# Fitting a minibinder to an HPt domain

The target is an HPt domain-containing protein from Eubacteriales, possibly a single domain of it: MTLKEAYEKLGGDYADTTCRIGEDMLLRLIGILLKDSNYTDICTSLKQQDYEAAFRAAHTLKGVTLNLGLSSLADKTAKLVETLRSVQDTNDIHLAFTDFDSAYRDMDTVFSELLASLALGGVKQ

The starting design is a 63-residue minibinder: MLMEIIREVENAETEEEYFAALSKLHDFLEEMYFQGEITLAEILDYLNYAPDVLMELRRRLAQ

Structure prediction before any mutation:
Amino acid sequence: MTLKEAYEKLGGDYADTTCRIGEDMLLRLIGILLKDSNYTDICTSLKQQDYEAAFRAAHTLKGVTLNLGLSSLADKTAKLVETLRSVQDTNDIHLAFTDFDSAYRDMDTVFSELLASLALGGVKQ
Amino acid sequence: MLMEIIREVENAETEEEYFAALSKLHDFLEEMYFQGEITLAEILDYLNYAPDVLMELRRRLAQ
Repeated sequence: MTLKEAYEKLGGDYADTTCRIGEDMLLRLIGILLKDSNYTDICTSLKQQDYEAAFRAAHTLKGVTLNLGLSSLADKTAKLVETLRSVQDTNDIHLAFTDFDSAYRDMDTVFSELLASLALGGVKQ
Repeated sequence: MLMEIIREVENAETEEEYFAALSKLHDFLEEMYFQGEITLAEILDYLNYAPDVLMELRRRLAQ
């Protein structure tokens, strides 16, 4: 699987993003994204009902996903951010989180597979 | 040291020089990230000007 195929699978903008960043740099940033704490911070903060902390982590992750051209995930993250900005109904937060979490896990799965295949040089993949 | 690497990216005369300098920039930023000195969002902020430099370089090389 190529980086282009991974972006297509995730509904991202490969052409624009690689034009802005370059493919090698983008791969390295993806590696950092998968280790970044903002996703875990969202999850931990929501468990603790700390909606201000969840908002800060989600807002940061929204910006990151936009910069990396992950448009579909960024849209779901943005919707989560809006439910956290002025908490009206916690059911709205949980619904938005469910959509976000599904999209984030899809991204994590696709990019983890990609990075694993590149690390092995594609020999047995 | 960061500003010197940024100048290397900006002053590149070939795509090979550009990508070599960009790799150095990312290595430096990545090390800062793992040491807790910057965030991923800040790495992206530092890299914000690189696409404009590459596009200008490609325009000059096409001449």

The site is mostly helical. The target offers nonpolar side chains (C19, I21, M25, L29, I32, L33, V64, L68), positively charged R20 and R28, polar T60 and N67, and the acidic loop residue D36. Below, residues belong to the binder unless marked as the target's.

All structures here are computer models, and each binding effect is predicted from them rather than measured. Every candidate is made from, and compared with, the current lead, initially the starting design.

## Helices 2 and 3 of the binder

What does H26D+F34V+L40V do, with replacements in both helices?

Result: It is predicted to bind worse. Neither it nor the starting design can be placed reliably on the target, so contacts cannot explain the difference.

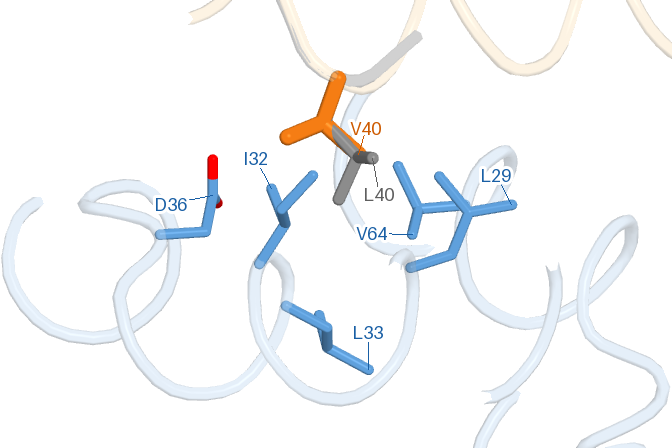
L40V is shown with target L29, I32, L33, D36 and V64, the old side chain in gray, the new in orange and target residues in blue. Dashes in these pictures mark polar contacts in a single prediction; the text follows the consensus of the predictions, so the two can differ.

How does L22I+D27S+A41V compare?

Result: Predicted affinity is about the same, and the starting design stays. Removing a charge and reshaping two nonpolar side chains leaves the binding mode uncertain.

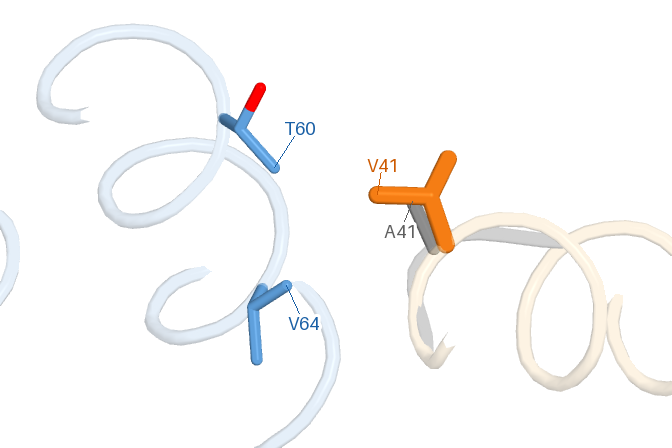
A41V is shown with target T60 and V64.

What about L22Q+L40V+L44Y, which replaces three leucines?

Result: The calculation disfavors it. Again, no dependable arrangement shows why.

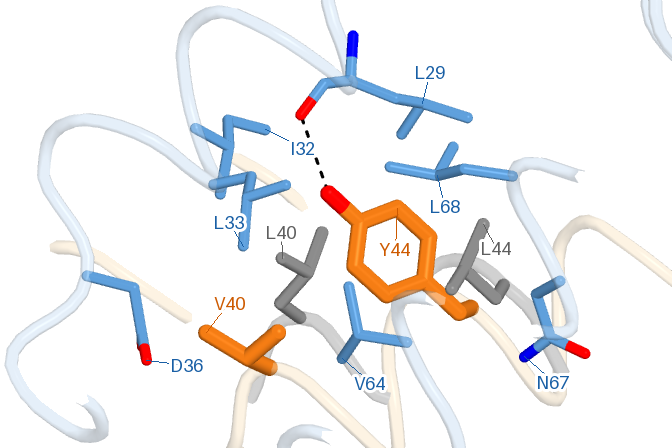
L44Y and L40V appear with target L29, I32, L33, D36, V64, N67 and L68.

What follows from L22K+H26D+V53A?

Result: Predicted affinity is far higher, and this becomes the current lead. The binder now has a defined placement. On helix 2, K22 hydrogen-bonds to the backbone of target I21, while D26 rests against target M25. A53, on helix 3, makes no lasting contact.

Lysine's long side chain can donate a hydrogen bond that leucine's cannot, which may help position the binder. No replacement is isolated, however, and H26D also occurs in a disfavored candidate.

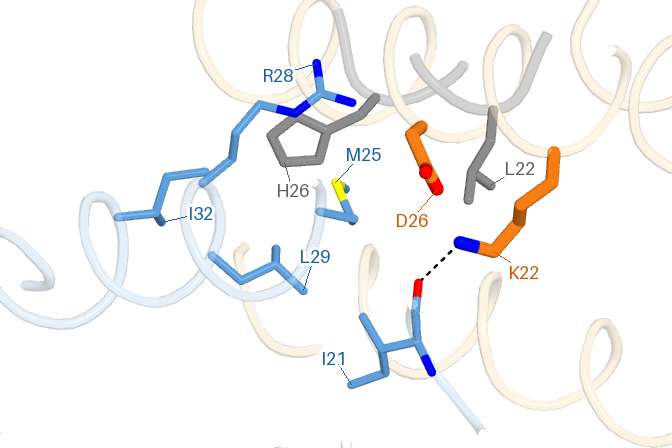
H26D and L22K appear with target I21, M25, R28, L29 and I32.

## Helix 3 and the target's nonpolar surface

What happens when A41G+L47V+N48G shortens three side chains on helix 3?

Result: The modelled interaction gets weaker. Position 47 shifts from target M25 to target I21. The glycines give up glancing contacts with target T60 and N67, and L44 leaves target L68. Y33 gains a hydrogen bond to target D36, but reduced packing and glycine's tendency to loosen helices may outweigh it.

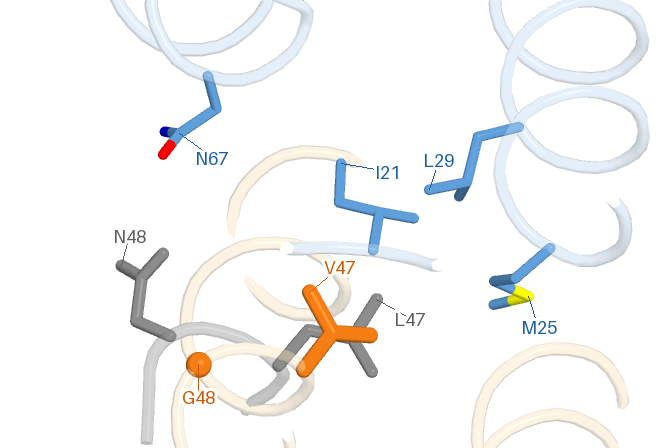
L47V and N48G are shown with target I21, M25, L29 and N67.

How does K22W+I43Y+L44G fare?

Result: It is predicted to bind far worse, with no reliable placement. In the current lead, K22 bonds to the target backbone, I43 lies against target L29, and L44 covers target V64, N67 and L68. Glycine cannot supply that packing, and the new rings may crowd their neighbors.

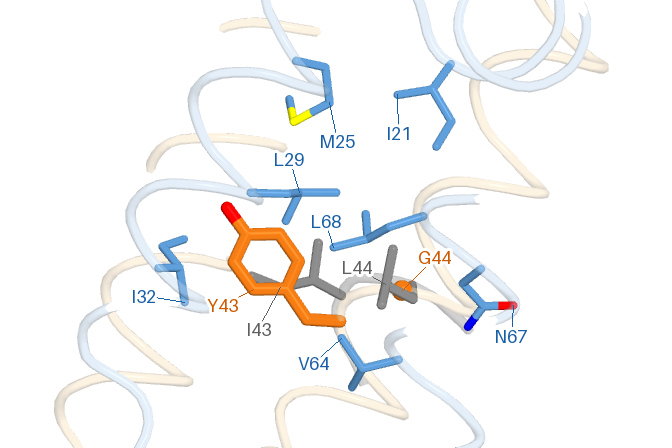
L44G and I43Y appear with target residues including L29, V64, N67 and L68.

What is the effect of K22I+I43L+N48Y?

Result: Predicted affinity is far lower, and the binding mode becomes unclear. Isoleucine cannot reproduce the K22 hydrogen bond, leucine changes the shape facing target L29, and tyrosine adds bulk where N48 only grazes target N67. Any of these could contribute.

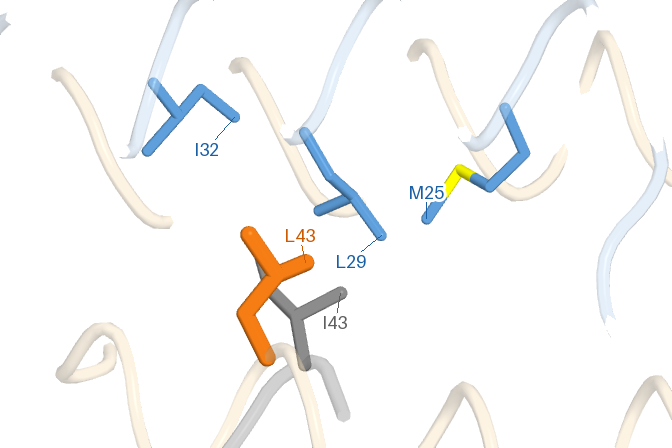
I43L is shown with target M25, L29 and I32.

What does L44F do alone?

Result: It is predicted to bind better and is carried forward. F44 keeps leucine's contacts with target V64, N67 and L68 and also reaches target L29, suggesting that the ring fills this largely nonpolar patch more fully. Hydrogen bonds also appear from Y33 to target D36 and from N48 to target N67, so part of the benefit may be indirect.

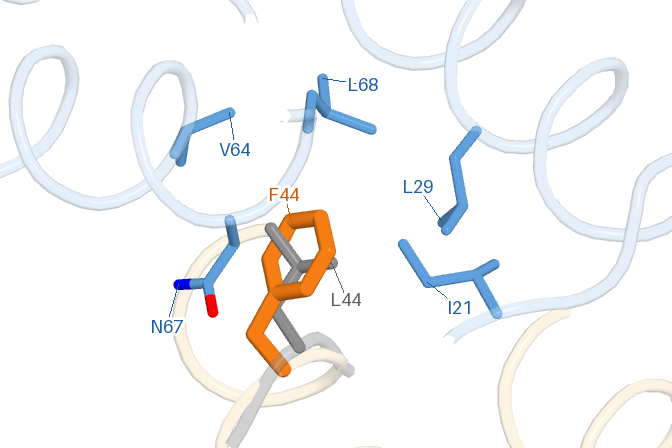
L44F is shown with target I21, L29, V64, N67 and L68.

## Around target M25 and R28

How does the interface respond to F34Y+I43K+L47S?

Result: The modelled interaction gets much weaker, leaving no dependable arrangement. F34, I43 and L47 in the current lead meet target I32, L29 and M25, respectively. Each replacement adds polarity or charge, which probably suits these nonpolar partners poorly.

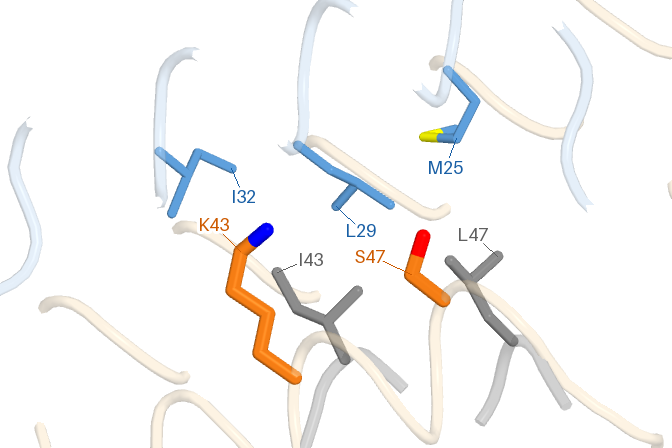
I43K and L47S appear with target M25, L29 and I32.

And L47N by itself?

Result: The calculation strongly disfavors it. Leucine's packing against target M25 gives way to faint contact with target R20 and I21. E30 also stops packing against target R28, and N48 loses its bond to target N67. Asparagine is near leucine in size but polar, so the loss suggests that nonpolar packing here supports the wider interface.

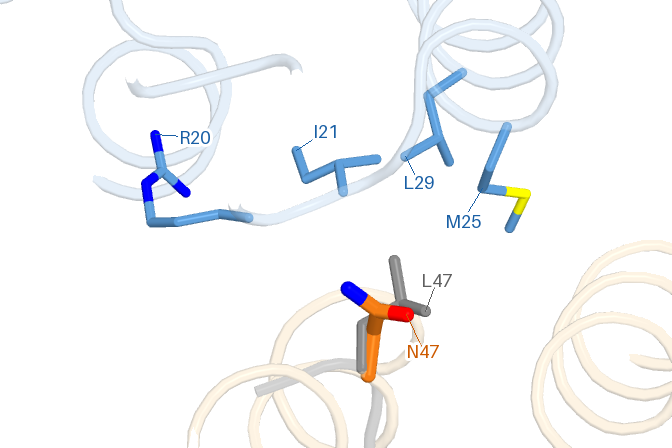
L47N is shown with target R20, I21, M25 and L29.

Where does K22L+F44Y+L47Y leave the design?

Result: It is predicted to bind far worse and cannot be positioned with confidence. L22 lacks the amine for bonding to the backbone of target I21. The tyrosines bring hydroxyls to positions facing target L29, V64 and M25, where burying them could be costly.

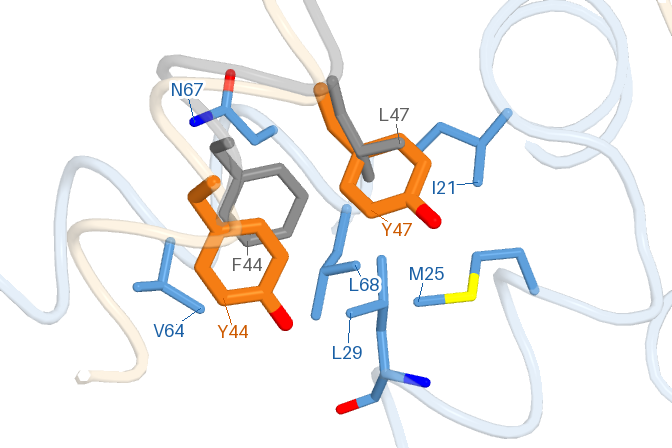
F44Y and L47Y appear with target I21, M25, L29, V64, N67 and L68.

What comes of D27E+A41L+L47K?

Result: Predicted affinity drops sharply, and the placement is uncertain. D27 forms a salt bridge with target R28, and glutamate keeps the charge but changes the reach. Leucine adds bulk where A41 brushes target T60 and V64. Given L47N, a charge facing target M25 is a plausible cause, though it is not isolated.

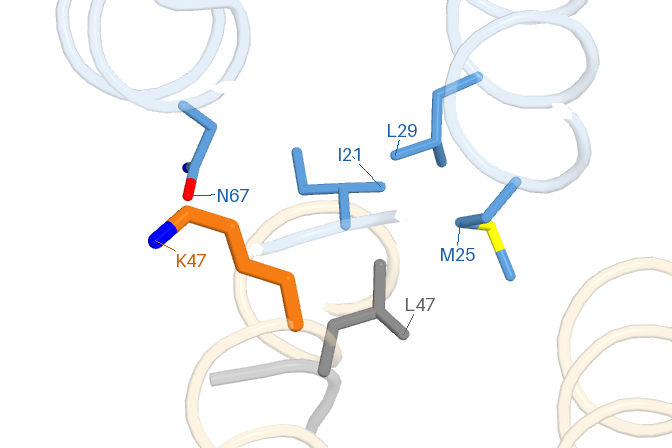
L47K is shown with target I21, M25, L29 and N67.

How does K22N+E30Q+F34P, confined to helix 2, turn out?

Result: The calculation heavily disfavors it and finds no clear binding mode. Neutral glutamine cannot keep the salt bridge from E30 to target R28, and asparagine may be too short to reach target I21. Proline removes the ring beside target I32 and may distort the helix.

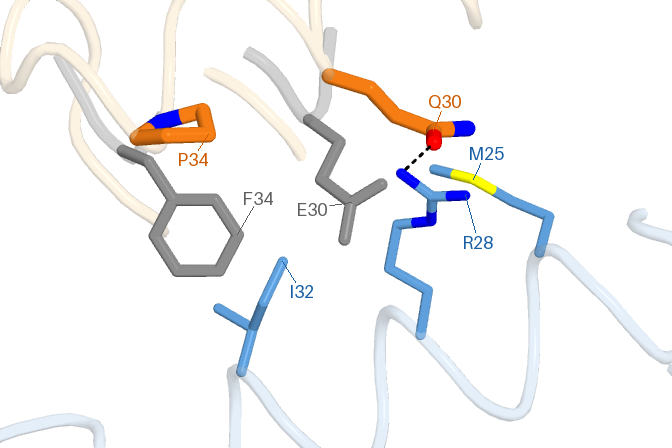
E30Q and F34P appear with target M25, R28 and I32.

What does E30I+F44L+L47E change?

Result: Predicted affinity is lower. I30 lies against target M25 and R28 but forms no salt bridge. Position 44 loses target L29, and the Y33 and N48 hydrogen bonds disappear. E47 still touches target M25, perhaps through its methylene groups, so a polar residue here does not always abolish that contact.

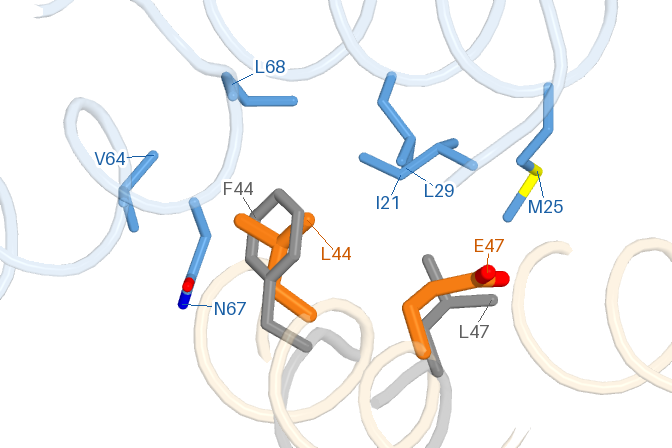
F44L and L47E appear with target I21, M25, L29, V64, N67 and L68.

## The edges of the interface

What does N48S do on helix 3?

Result: Predicted affinity is essentially unchanged, and the current lead keeps N48. The shorter serine loses the bond to target N67, which suggests that this bond adds little, perhaps because water can substitute for it.

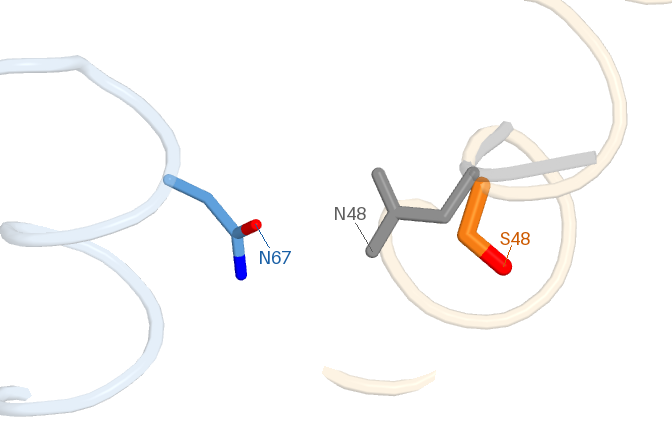
N48S is shown with target N67.

How does E17Q+F44L+P51F compare?

Result: The calculation favors it, and it becomes the current lead. On helix 3, P51 meets target R20, whereas F51 meets both target C19 and R20. Position 17 has no persistent contact before or after, and positions 43 and 44 both lose target L29.

Since F44L reverses an earlier gain, P51F is the likeliest source of the benefit, through broader packing or a more regular helix without proline. No candidate tests it alone.

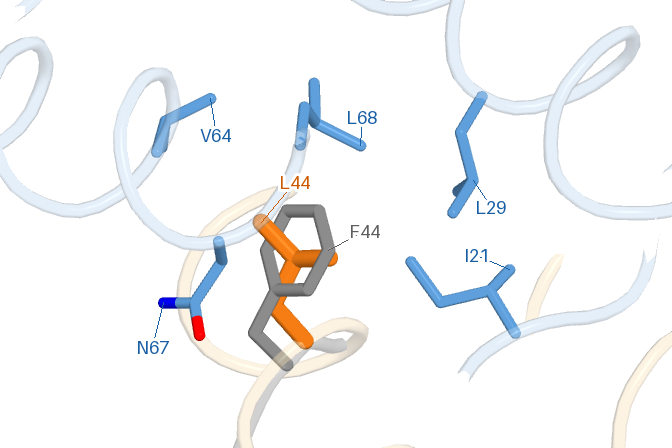
F44L is shown with target I21, L29, V64, N67 and L68.

What happens with K22L+F28Q+F34N on helix 2?

Result: The modelled interaction weakens. L22 loses the backbone bond to target I21, while N34 trades a light touch on target I32 for a hydrogen bond to target K35. Position 28 has no consistent target contact in either form. The lost K22 bond may be responsible, though removing two phenylalanines could also unsettle the fold.

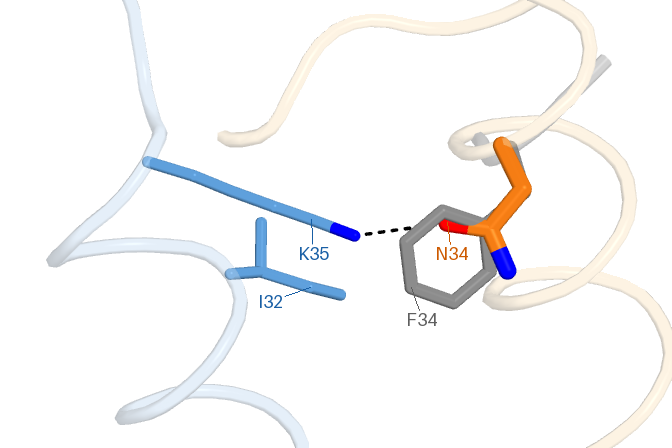
F34N is shown with target I32 and K35.

## The whole interface

The best design carries E17Q+L22K+H26D+P51F+V53A. It has a confidently modelled interface and is predicted to bind far better than the start.

Its sequence is: MLMEIIREVENAETEEQYFAAKSKLDDFLEEMYFQGEITLAEILDYLNYAFDALMELRRRLAQ

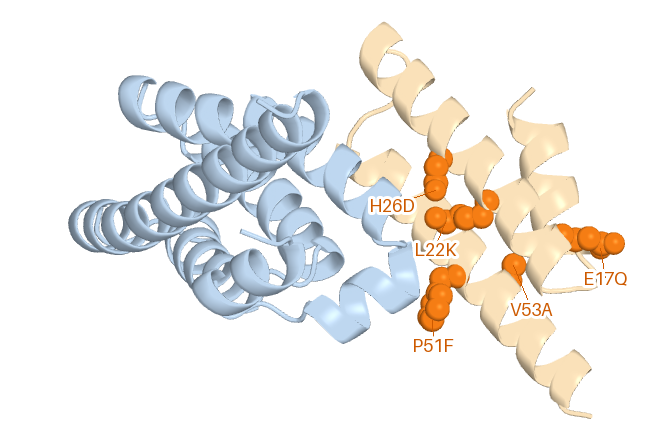
The final complex shows the target in pale blue and the binder in pale orange, with side chains that differ from the start as orange spheres.

The predictions favor a nonpolar face on helix 3. L40 lies against target I32, L33, D36 and V64, L44 against target V64, N67 and L68, L47 against target M25, and F51 against target C19 and R20. The clearest evidence supports leucine over asparagine at 47 and phenylalanine over leucine at 44, although F44 is untested alongside F51.

On helix 2, they favor lysine at 22 to reach the backbone of target I21, and acidic residues at 27 and 30 to pair with target R28, with D26 and Y33 resting on target M25 and I32. These preferences are less certain because they come from modelled contacts and combined replacements.

The calculations disfavor every candidate that replaces L47, K22 or E30, or introduces glycine or proline into these helices. An extra hydrogen bond is no guarantee of higher predicted affinity, and the one from N48 appears dispensable.